An isoleucine, the middle of three consecutive nonpolar residues in a helix, marks the target site, with acidic side chains on either side and a lysine, a proline and a tyrosine on a neighboring loop. The target is a response regulatory domain-containing protein from Hyphomicrobiales, and the binder is a helical miniprotein of 71 residues. All structures and binding effects described here are predicted by computation, not measured.

Target sequence: MARLIEEKCAGTDEVGAVGNVLIIEDEAIIAEDLACIVEQLGLRVSGVAKTYEEAIALSKRAPLSLILSDVRIADGGSGIRAVEAIREEQDVAVVFITGCTYLVPASFRESALVVSKPYKEAAVKVAIEQAVSRHCDCPKLFRCACPSPQPPL

Starting binder sequence: SRRAALREARRRLQDPAEFYEFLRLLQEYVDRGLDEAVEAALEERLRRYPTERMRSIARFVRARMRALRAQ

Predicted complex (target, then binder):
């Protein structure tokens, strides 16, 4: 009886829960390394986009749980603009992975995590886990760890 | 495969900066193939990271990429 609920949570592509990751990165080898990291966490890479247009198109093919995005992408494109456009259509966790951390707008400070390039595998994994925990109640791979909020005095 | 080369390189290169530069070296191989200009660029980048681990990994990747292109 409870089997259907548990089967829908953990890293499947059937529902907009934890599972589908879009990678926005125009360097294919870096995207492949990020894909390996995503898969080690039990998530599915649903697409790799090198351009703004590819990111938009791929975002429409399945619900996304997470976007991993560089800030600058091919043809002078912006990963930030791609993320903004996708978020107009769906609520999705975001991790920016970039050498240009100063270009990430302050408006993303509360709604996205940032990992600087060059990155450590562990730092990428932690950022993914934290970003997904904010947007998913899946108990299997990503325990919902409520951070200790600092309440205002 | 590229994933096998990445896993081996990550096991051998613990410094994130060295591993990331290795990823960029692989990217140049993928984008431009293995020719004399790309080899010269790779040699220049290896001079910037003059560790024996980086050299060993670069030799391993070159051999695998050459084998893949010869198919």

Every change is made in the binder. Each design is built from and compared with the parent, meaning the best design so far. The first parent is the starting binder, which cannot be placed reliably on the target, so its contacts are unknown.

Design 1 makes Y20→V and R24→N in the binder's second helix, replacing an aromatic ring and a positive charge with shorter side chains. Predicted binding is weaker. This design also lacks a dependable pose, so contacts offer no explanation, and it is set aside.

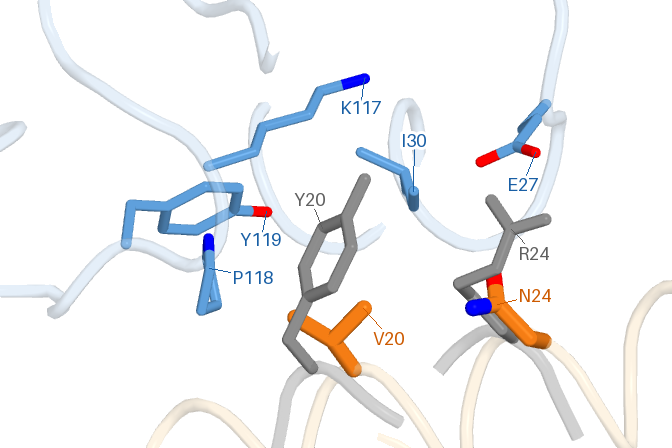
Y20→V and R24→N near target E27, I30, K117, P118 and Y119, with old side chains in gray, new ones in orange and target residues in blue. In every panel, a dashed line is a polar contact in that particular model; the text follows the consensus of the predictions, so the two can differ.

Design 2 alters the same helix with L26→W and Q27→V, adding a bulky ring and removing an amide. Predicted affinity decreases. Its placement remains uncertain, which leaves the cause open.

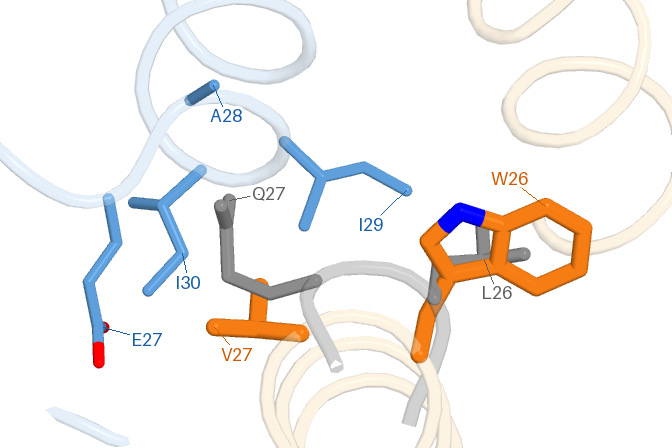
Q27→V and L26→W beside target E27, A28, I29 and I30.

Design 3 combines Y20→R, L26→I and Q27→V, putting a charge in place of the ring and β-branched residues at the other two positions. The combination is predicted to be harmful. No reliable pose emerges, although β-branched side chains generally suit a helix less well than leucine or glutamine, which may contribute.

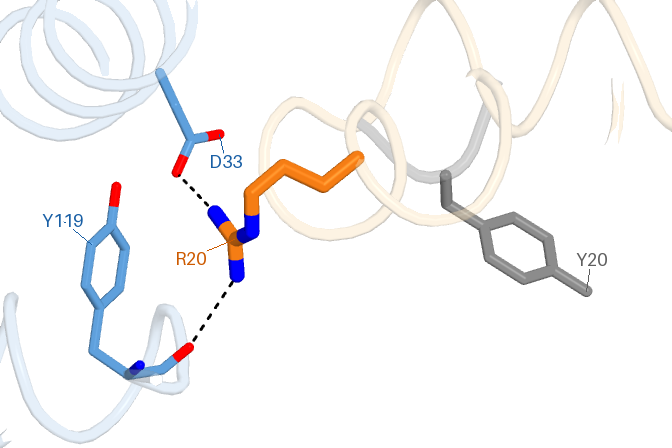
Y20→R with target D33 and Y119, the parent superimposed on the new pose.

In design 4, Y20→F removes only a hydroxyl, while R24→Q removes a charge. The pair is predicted to be harmless, with binding about level with the parent, which is retained. F20 rests against target I30, K117, P118 and Y119, and Q24 finds no consistent partner. That patch offers largely nonpolar surface, plausibly a good match for an aromatic ring.

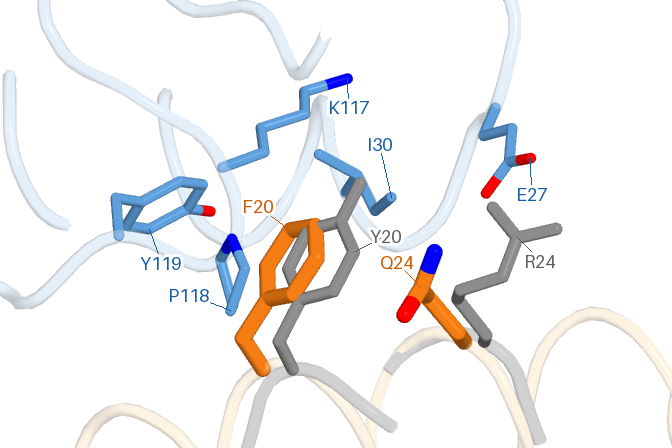
Y20→F and R24→Q with target E27, I30, K117, P118 and Y119.

Design 5 makes R10→K in the first helix, with R24→F and Q27→R in the second. It is expected to be a weaker binder. Like its parent, it cannot be positioned with confidence, so the loss has no structural explanation.

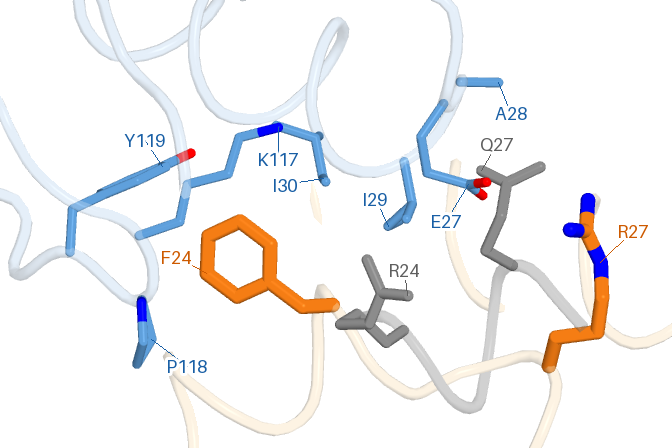
Q27→R and R24→F near target E27 to I30 and K117 to Y119.

Design 6 introduces R2→Y at the start of the first helix and S56→A in the fourth. Predicted affinity increases, and this design becomes the parent. It has a defined pose, in which Y2 lies against target I29 and A56 makes no lasting contact. The tyrosine may help by covering nonpolar surface and the alanine by favoring the helix, but their contributions cannot be separated.

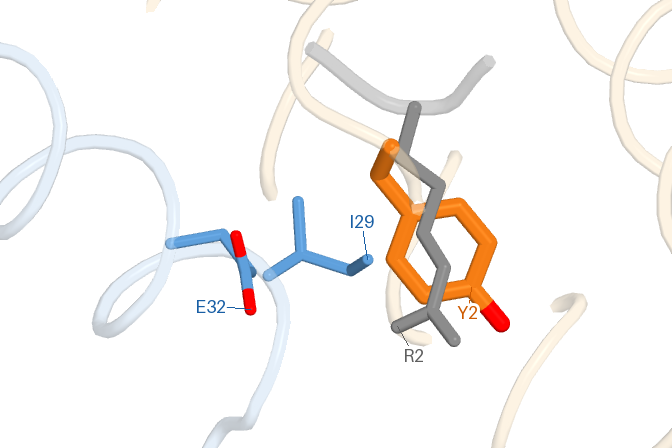
R2→Y alongside target I29 and E32.

Design 7 makes Y20→I, L23→M and R24→Q. In the parent, Y20 sits on target I30, K117, P118 and Y119, L23 touches target I29, I30 and D33, and R24 forms a salt bridge with target E27. The modelled interaction gets weaker. The pose becomes uncertain, perhaps because neighboring nonpolar contacts are reshaped just as a charge pair is removed.

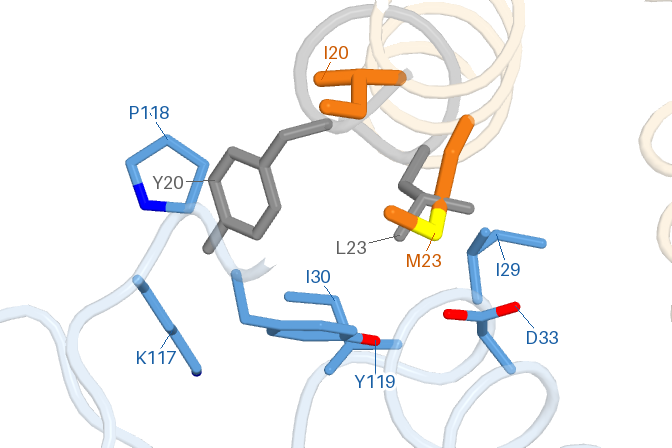
L23→M and Y20→I with target I29, I30, D33 and K117 to Y119.

Design 8 combines R10→M, F19→M and L26→E. Binder R10 forms salt bridges with target D33 and E121, F19 lies against target D33, and L26 meets target I29. Predicted binding is much weaker, and no dependable pose remains. Methionine cannot replace the salt bridges, and glutamate brings negative charge to a nonpolar spot among acidic residues, so either change could be responsible.

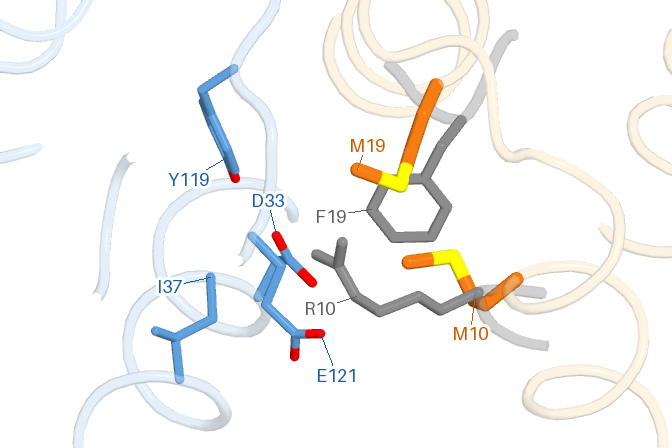
R10→M and F19→M with target D33, I37, Y119 and E121, the variant superimposed on the parent's pose.

Design 9 installs larger aromatics through F19→W and Q27→Y. The parent's F19 touches target D33, while its Q27 contacts target E27 and I29 and hydrogen bonds to the backbone of target A28 and I29. Predicted affinity decreases sharply. The binder can no longer be placed reliably, possibly because the rings crowd the interface and tyrosine cannot reproduce the amide's backbone bonds.

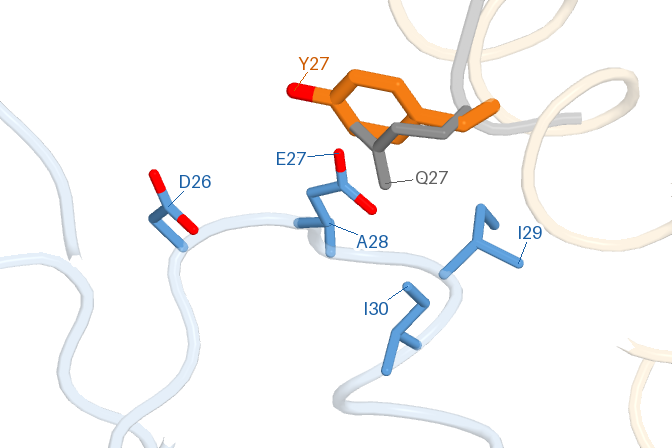
Q27→Y beside target residues D26 to I30.

Design 10 makes F19→K and L23→H, at positions that touch target D33 and, for L23, target I29 and I30 as well. These changes are predicted to be very harmful. The pose is again unresolved. Polar side chains probably cover the isoleucines poorly, and any attraction between lysine and D33 does not appear to compensate.

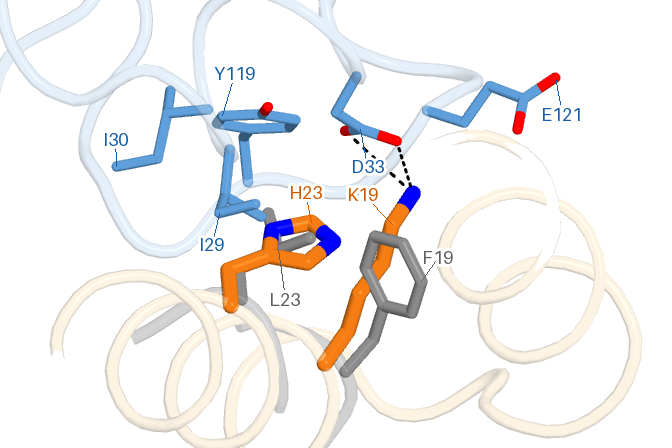
L23→H and F19→K with target I29, I30, D33, Y119 and E121.

Design 11 pairs E18→N, in the loop before the second helix, with L46→A in the third helix. Neither original residue has a consistent target contact. Predicted binding is much stronger, and both changes pass into the new parent.

N18 only grazes target P118 and A46 has no steady partner, but the binder shifts. Its R53 now forms salt bridges with target D33 and E121, while Y2 leaves target I29 and R3 leaves target E32 and C36. The gain therefore seems indirect: removing a negative charge near an acidic surface, or altering the packing between binder helices, may favor the new position.

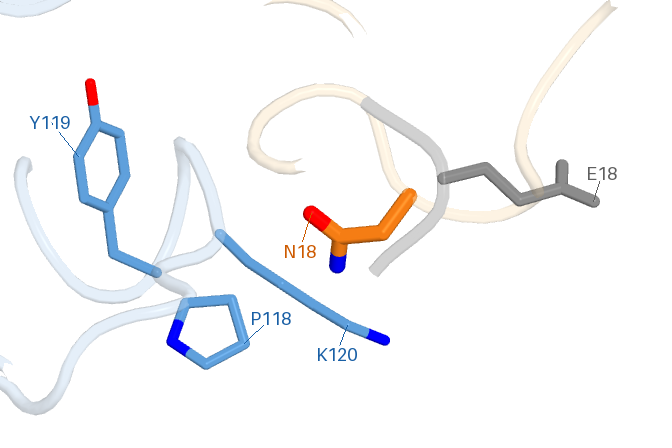
E18→N near target P118, Y119 and K120.

Design 12 makes D31→R and R64→M. Binder D31 has no regular partner, and R64 lies close to the like charge of target K50. The modelled interaction gets much weaker. Neither new residue engages the target, and the binder moves so that R53 loses target D33 and E121 while R3 meets target E32, C36 and E39. Losing the R53 bridges probably outweighs any relief of repulsion, although the contacts do not show what drives the move.

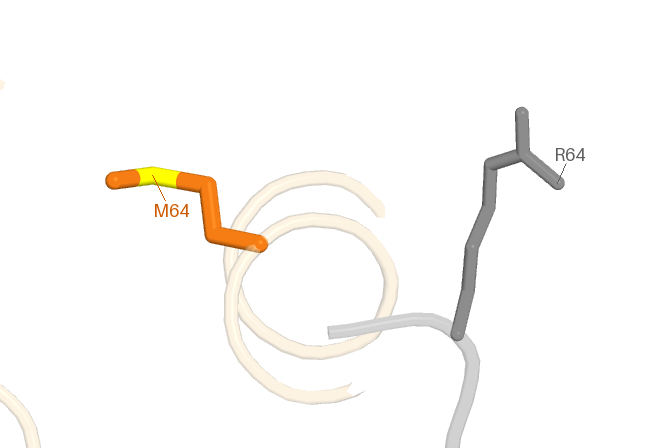
R64→M, with the parent superimposed on the new pose and no target residue near enough to be drawn.

Design 13 combines L23→M, at the residue covering target I29, I30 and D33, with R53→E, at the residue bridging target D33 and E121. It is expected to be a far weaker binder. M23 keeps I29 and D33 but loses I30, and E53 holds no contact. In the shifted pose, binder I57 leaves target E32 and D33, and binder F60 leaves target A28. Reversing a charge that faces carboxylates is the likeliest cause, though methionine may add to the loss.

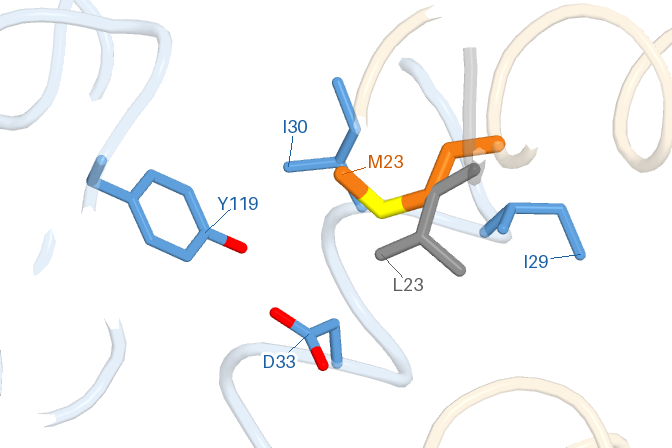
L23→M with target I29, I30, D33 and Y119.

Design 14 replaces two aromatics through Y20→R and F60→A. Y20 occupies the patch formed by target I30, K117, P118 and Y119, and F60 covers target A28, I29 and E32. Predicted affinity decreases steeply, and the pose becomes unreliable. Alanine is presumably too small to cover the same surface, while arginine would bring positive charge near target K117.

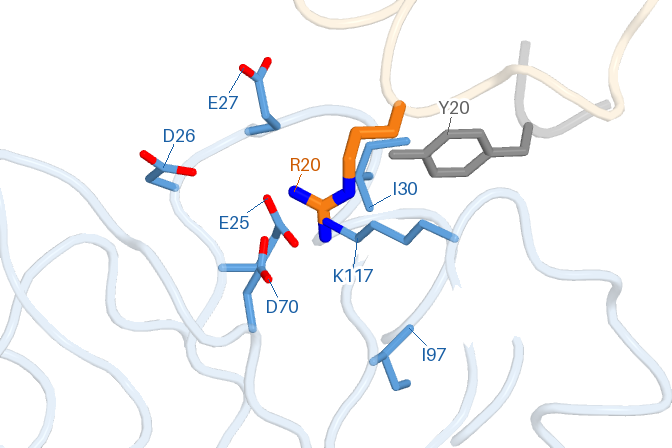
Y20→R with target E25 to E27, I30, D70, I97 and K117, the variant superimposed on the parent's pose.

Design 15 makes Y20→F and L23→F, at residues that share target I30 and reach toward target Y119 and I29, respectively. Predicted binding is far weaker, with no well-defined pose. Because F20 was tolerated in design 4, a ring too bulky for position 23 is the more likely cause, although that comparison involves a different parent.

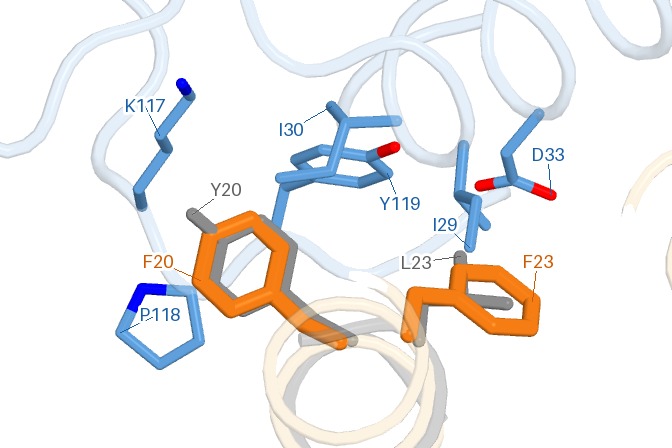
Y20→F and L23→F with target I29, I30, D33 and K117 to Y119.

Design 16 makes the conservative changes L23→I and F60→L, at residues that both touch target I29 and also reach target D33 and E32, respectively. The pair is predicted to be strongly harmful. L60 keeps the same partners, but I23 loses target D33. As the binder shifts, its Q27 loses the hydrogen bond to the target I29 backbone, and R53 trades its bridge to target D33 for one to E32. Side-chain shape, beyond nonpolar character, appears to matter here.

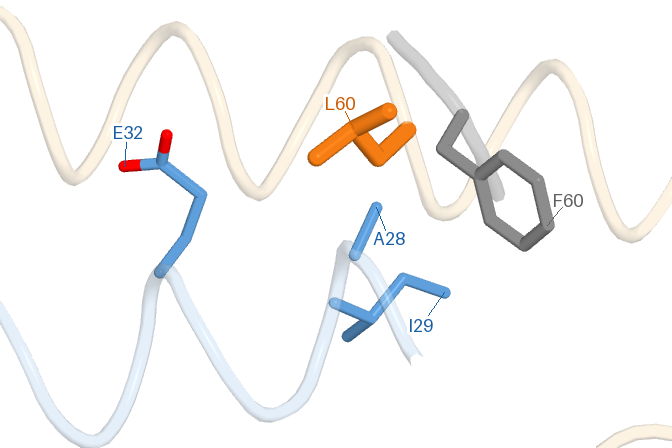
F60→L with target A28, I29 and E32, the parent superimposed on the new pose.

Design 17 restores two starting residues through Y2→R and N18→E, and adds R64→Q. In the parent, Y2 has no steady partner, N18 brushes target P118, and R64 is near target K50. The modelled interaction gets much weaker. R2 forms a salt bridge with target E32, while E18 and Q64 make no lasting contact. As in design 12, the first helix engages the target and R53 loses D33 and E121, suggesting that this arrangement is the less favorable one.

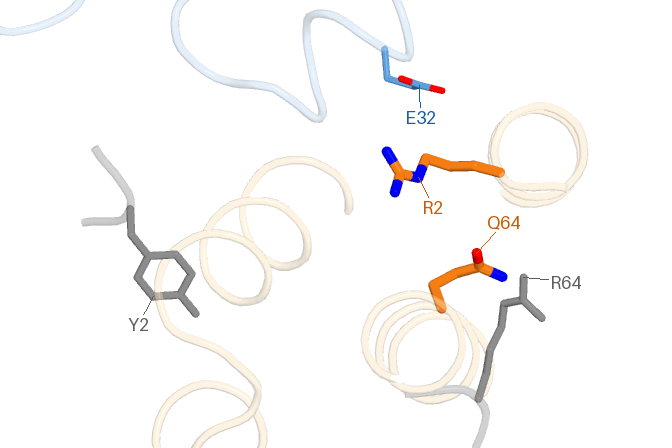
Y2→R and R64→Q with target E32, the parent superimposed on the new pose.

Design 18 makes N18→I and Q27→H. N18 lightly touches target P118, and Q27 lies against target I29 and hydrogen bonds to its backbone. Predicted affinity decreases greatly, and the binder's placement becomes uncertain. The rigid histidine ring may fit poorly against the target backbone, or isoleucine may distort the binder's loop.

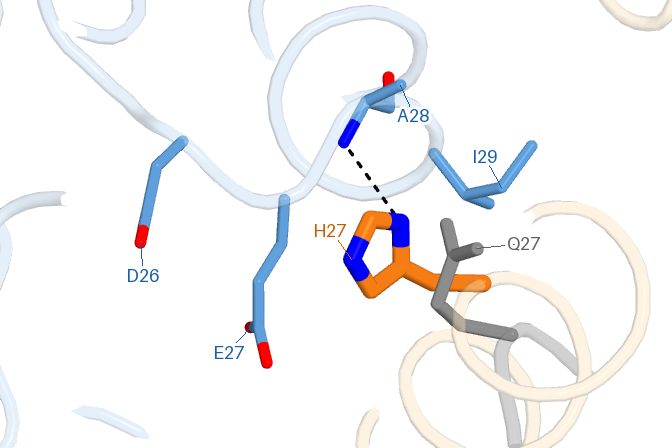
Q27→H beside target D26, E27, A28 and I29.

Design 19 combines D15→R, Q27→S and D31→R. Neither aspartate has a consistent target contact, whereas Q27 bonds to the backbone of target I29. Predicted binding is stronger, and all three changes are kept. Binder S27 hydrogen bonds to target E27, binder R31 forms a salt bridge with the same glutamate, and R15 has no steady partner.

Replacing acids with arginines probably suits this acidic site, and the small serine may give R31 room to reach E27. D31→R made no such bridge in design 12, so its value appears to depend on the accompanying changes.

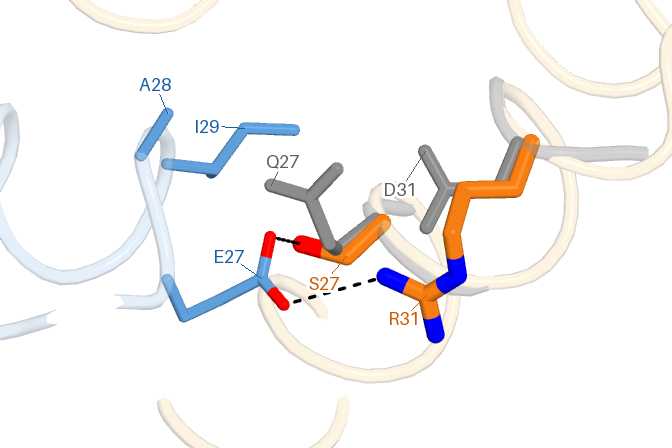
Q27→S and D31→R with target E27, A28 and I29.

Design 19 is the best overall and is expected to be a much stronger binder than the starting sequence, with a confidently modelled interface. It carries R2→Y, D15→R, E18→N, Q27→S, D31→R, L46→A and S56→A.

Final binder sequence: SYRAALREARRRLQRPANFYEFLRLLSEYVRRGLDEAVEAALEERARRYPTERMRAIARFVRARMRALRAQ

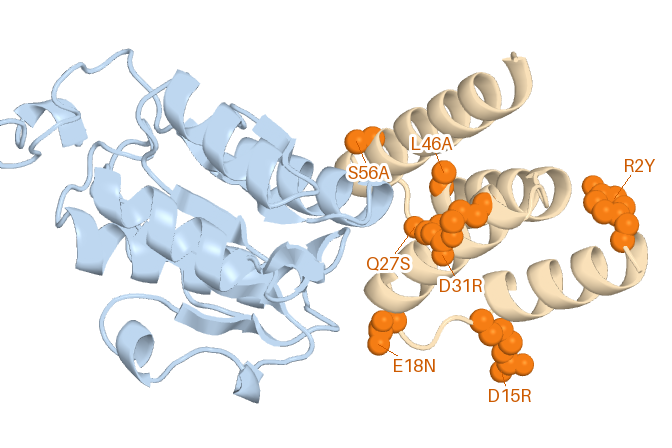
The whole final complex, with the target in pale blue, the binder in pale orange and side chains that differ from the start as orange spheres.

The predictions favor a binder that covers the target's nonpolar ridge, A28 to I30, with its second and fourth helices. Binder position 20 calls for an aromatic ring against target I30, K117, P118 and Y119. Leucine is preferred at position 23, over target I29, I30 and D33, and phenylalanine at position 60, over target A28, I29 and E32. Binder V61 adds contact with target I29, and binder I57 lies against target E32 and D33.

Around that center, the predictions favor partners for the target's acids: arginine at binder position 53 for D33 and E121, and a small hydrogen-bonding residue at position 27 together with arginine at position 31 for E27. Binder N18 and A46 are worth keeping together, as they accompany the shift that engages R53. So is R64, despite its proximity to target K50, since both designs that replace it lose the R53 bridges.

Because every design carries several changes, these preferences are inferences from combinations. The predictions argue against adding acidic residues facing the site, placing rings at binder positions 23 or 27, giving up the aromatics at 20 and 60, and replacing L23 even with a similar nonpolar residue.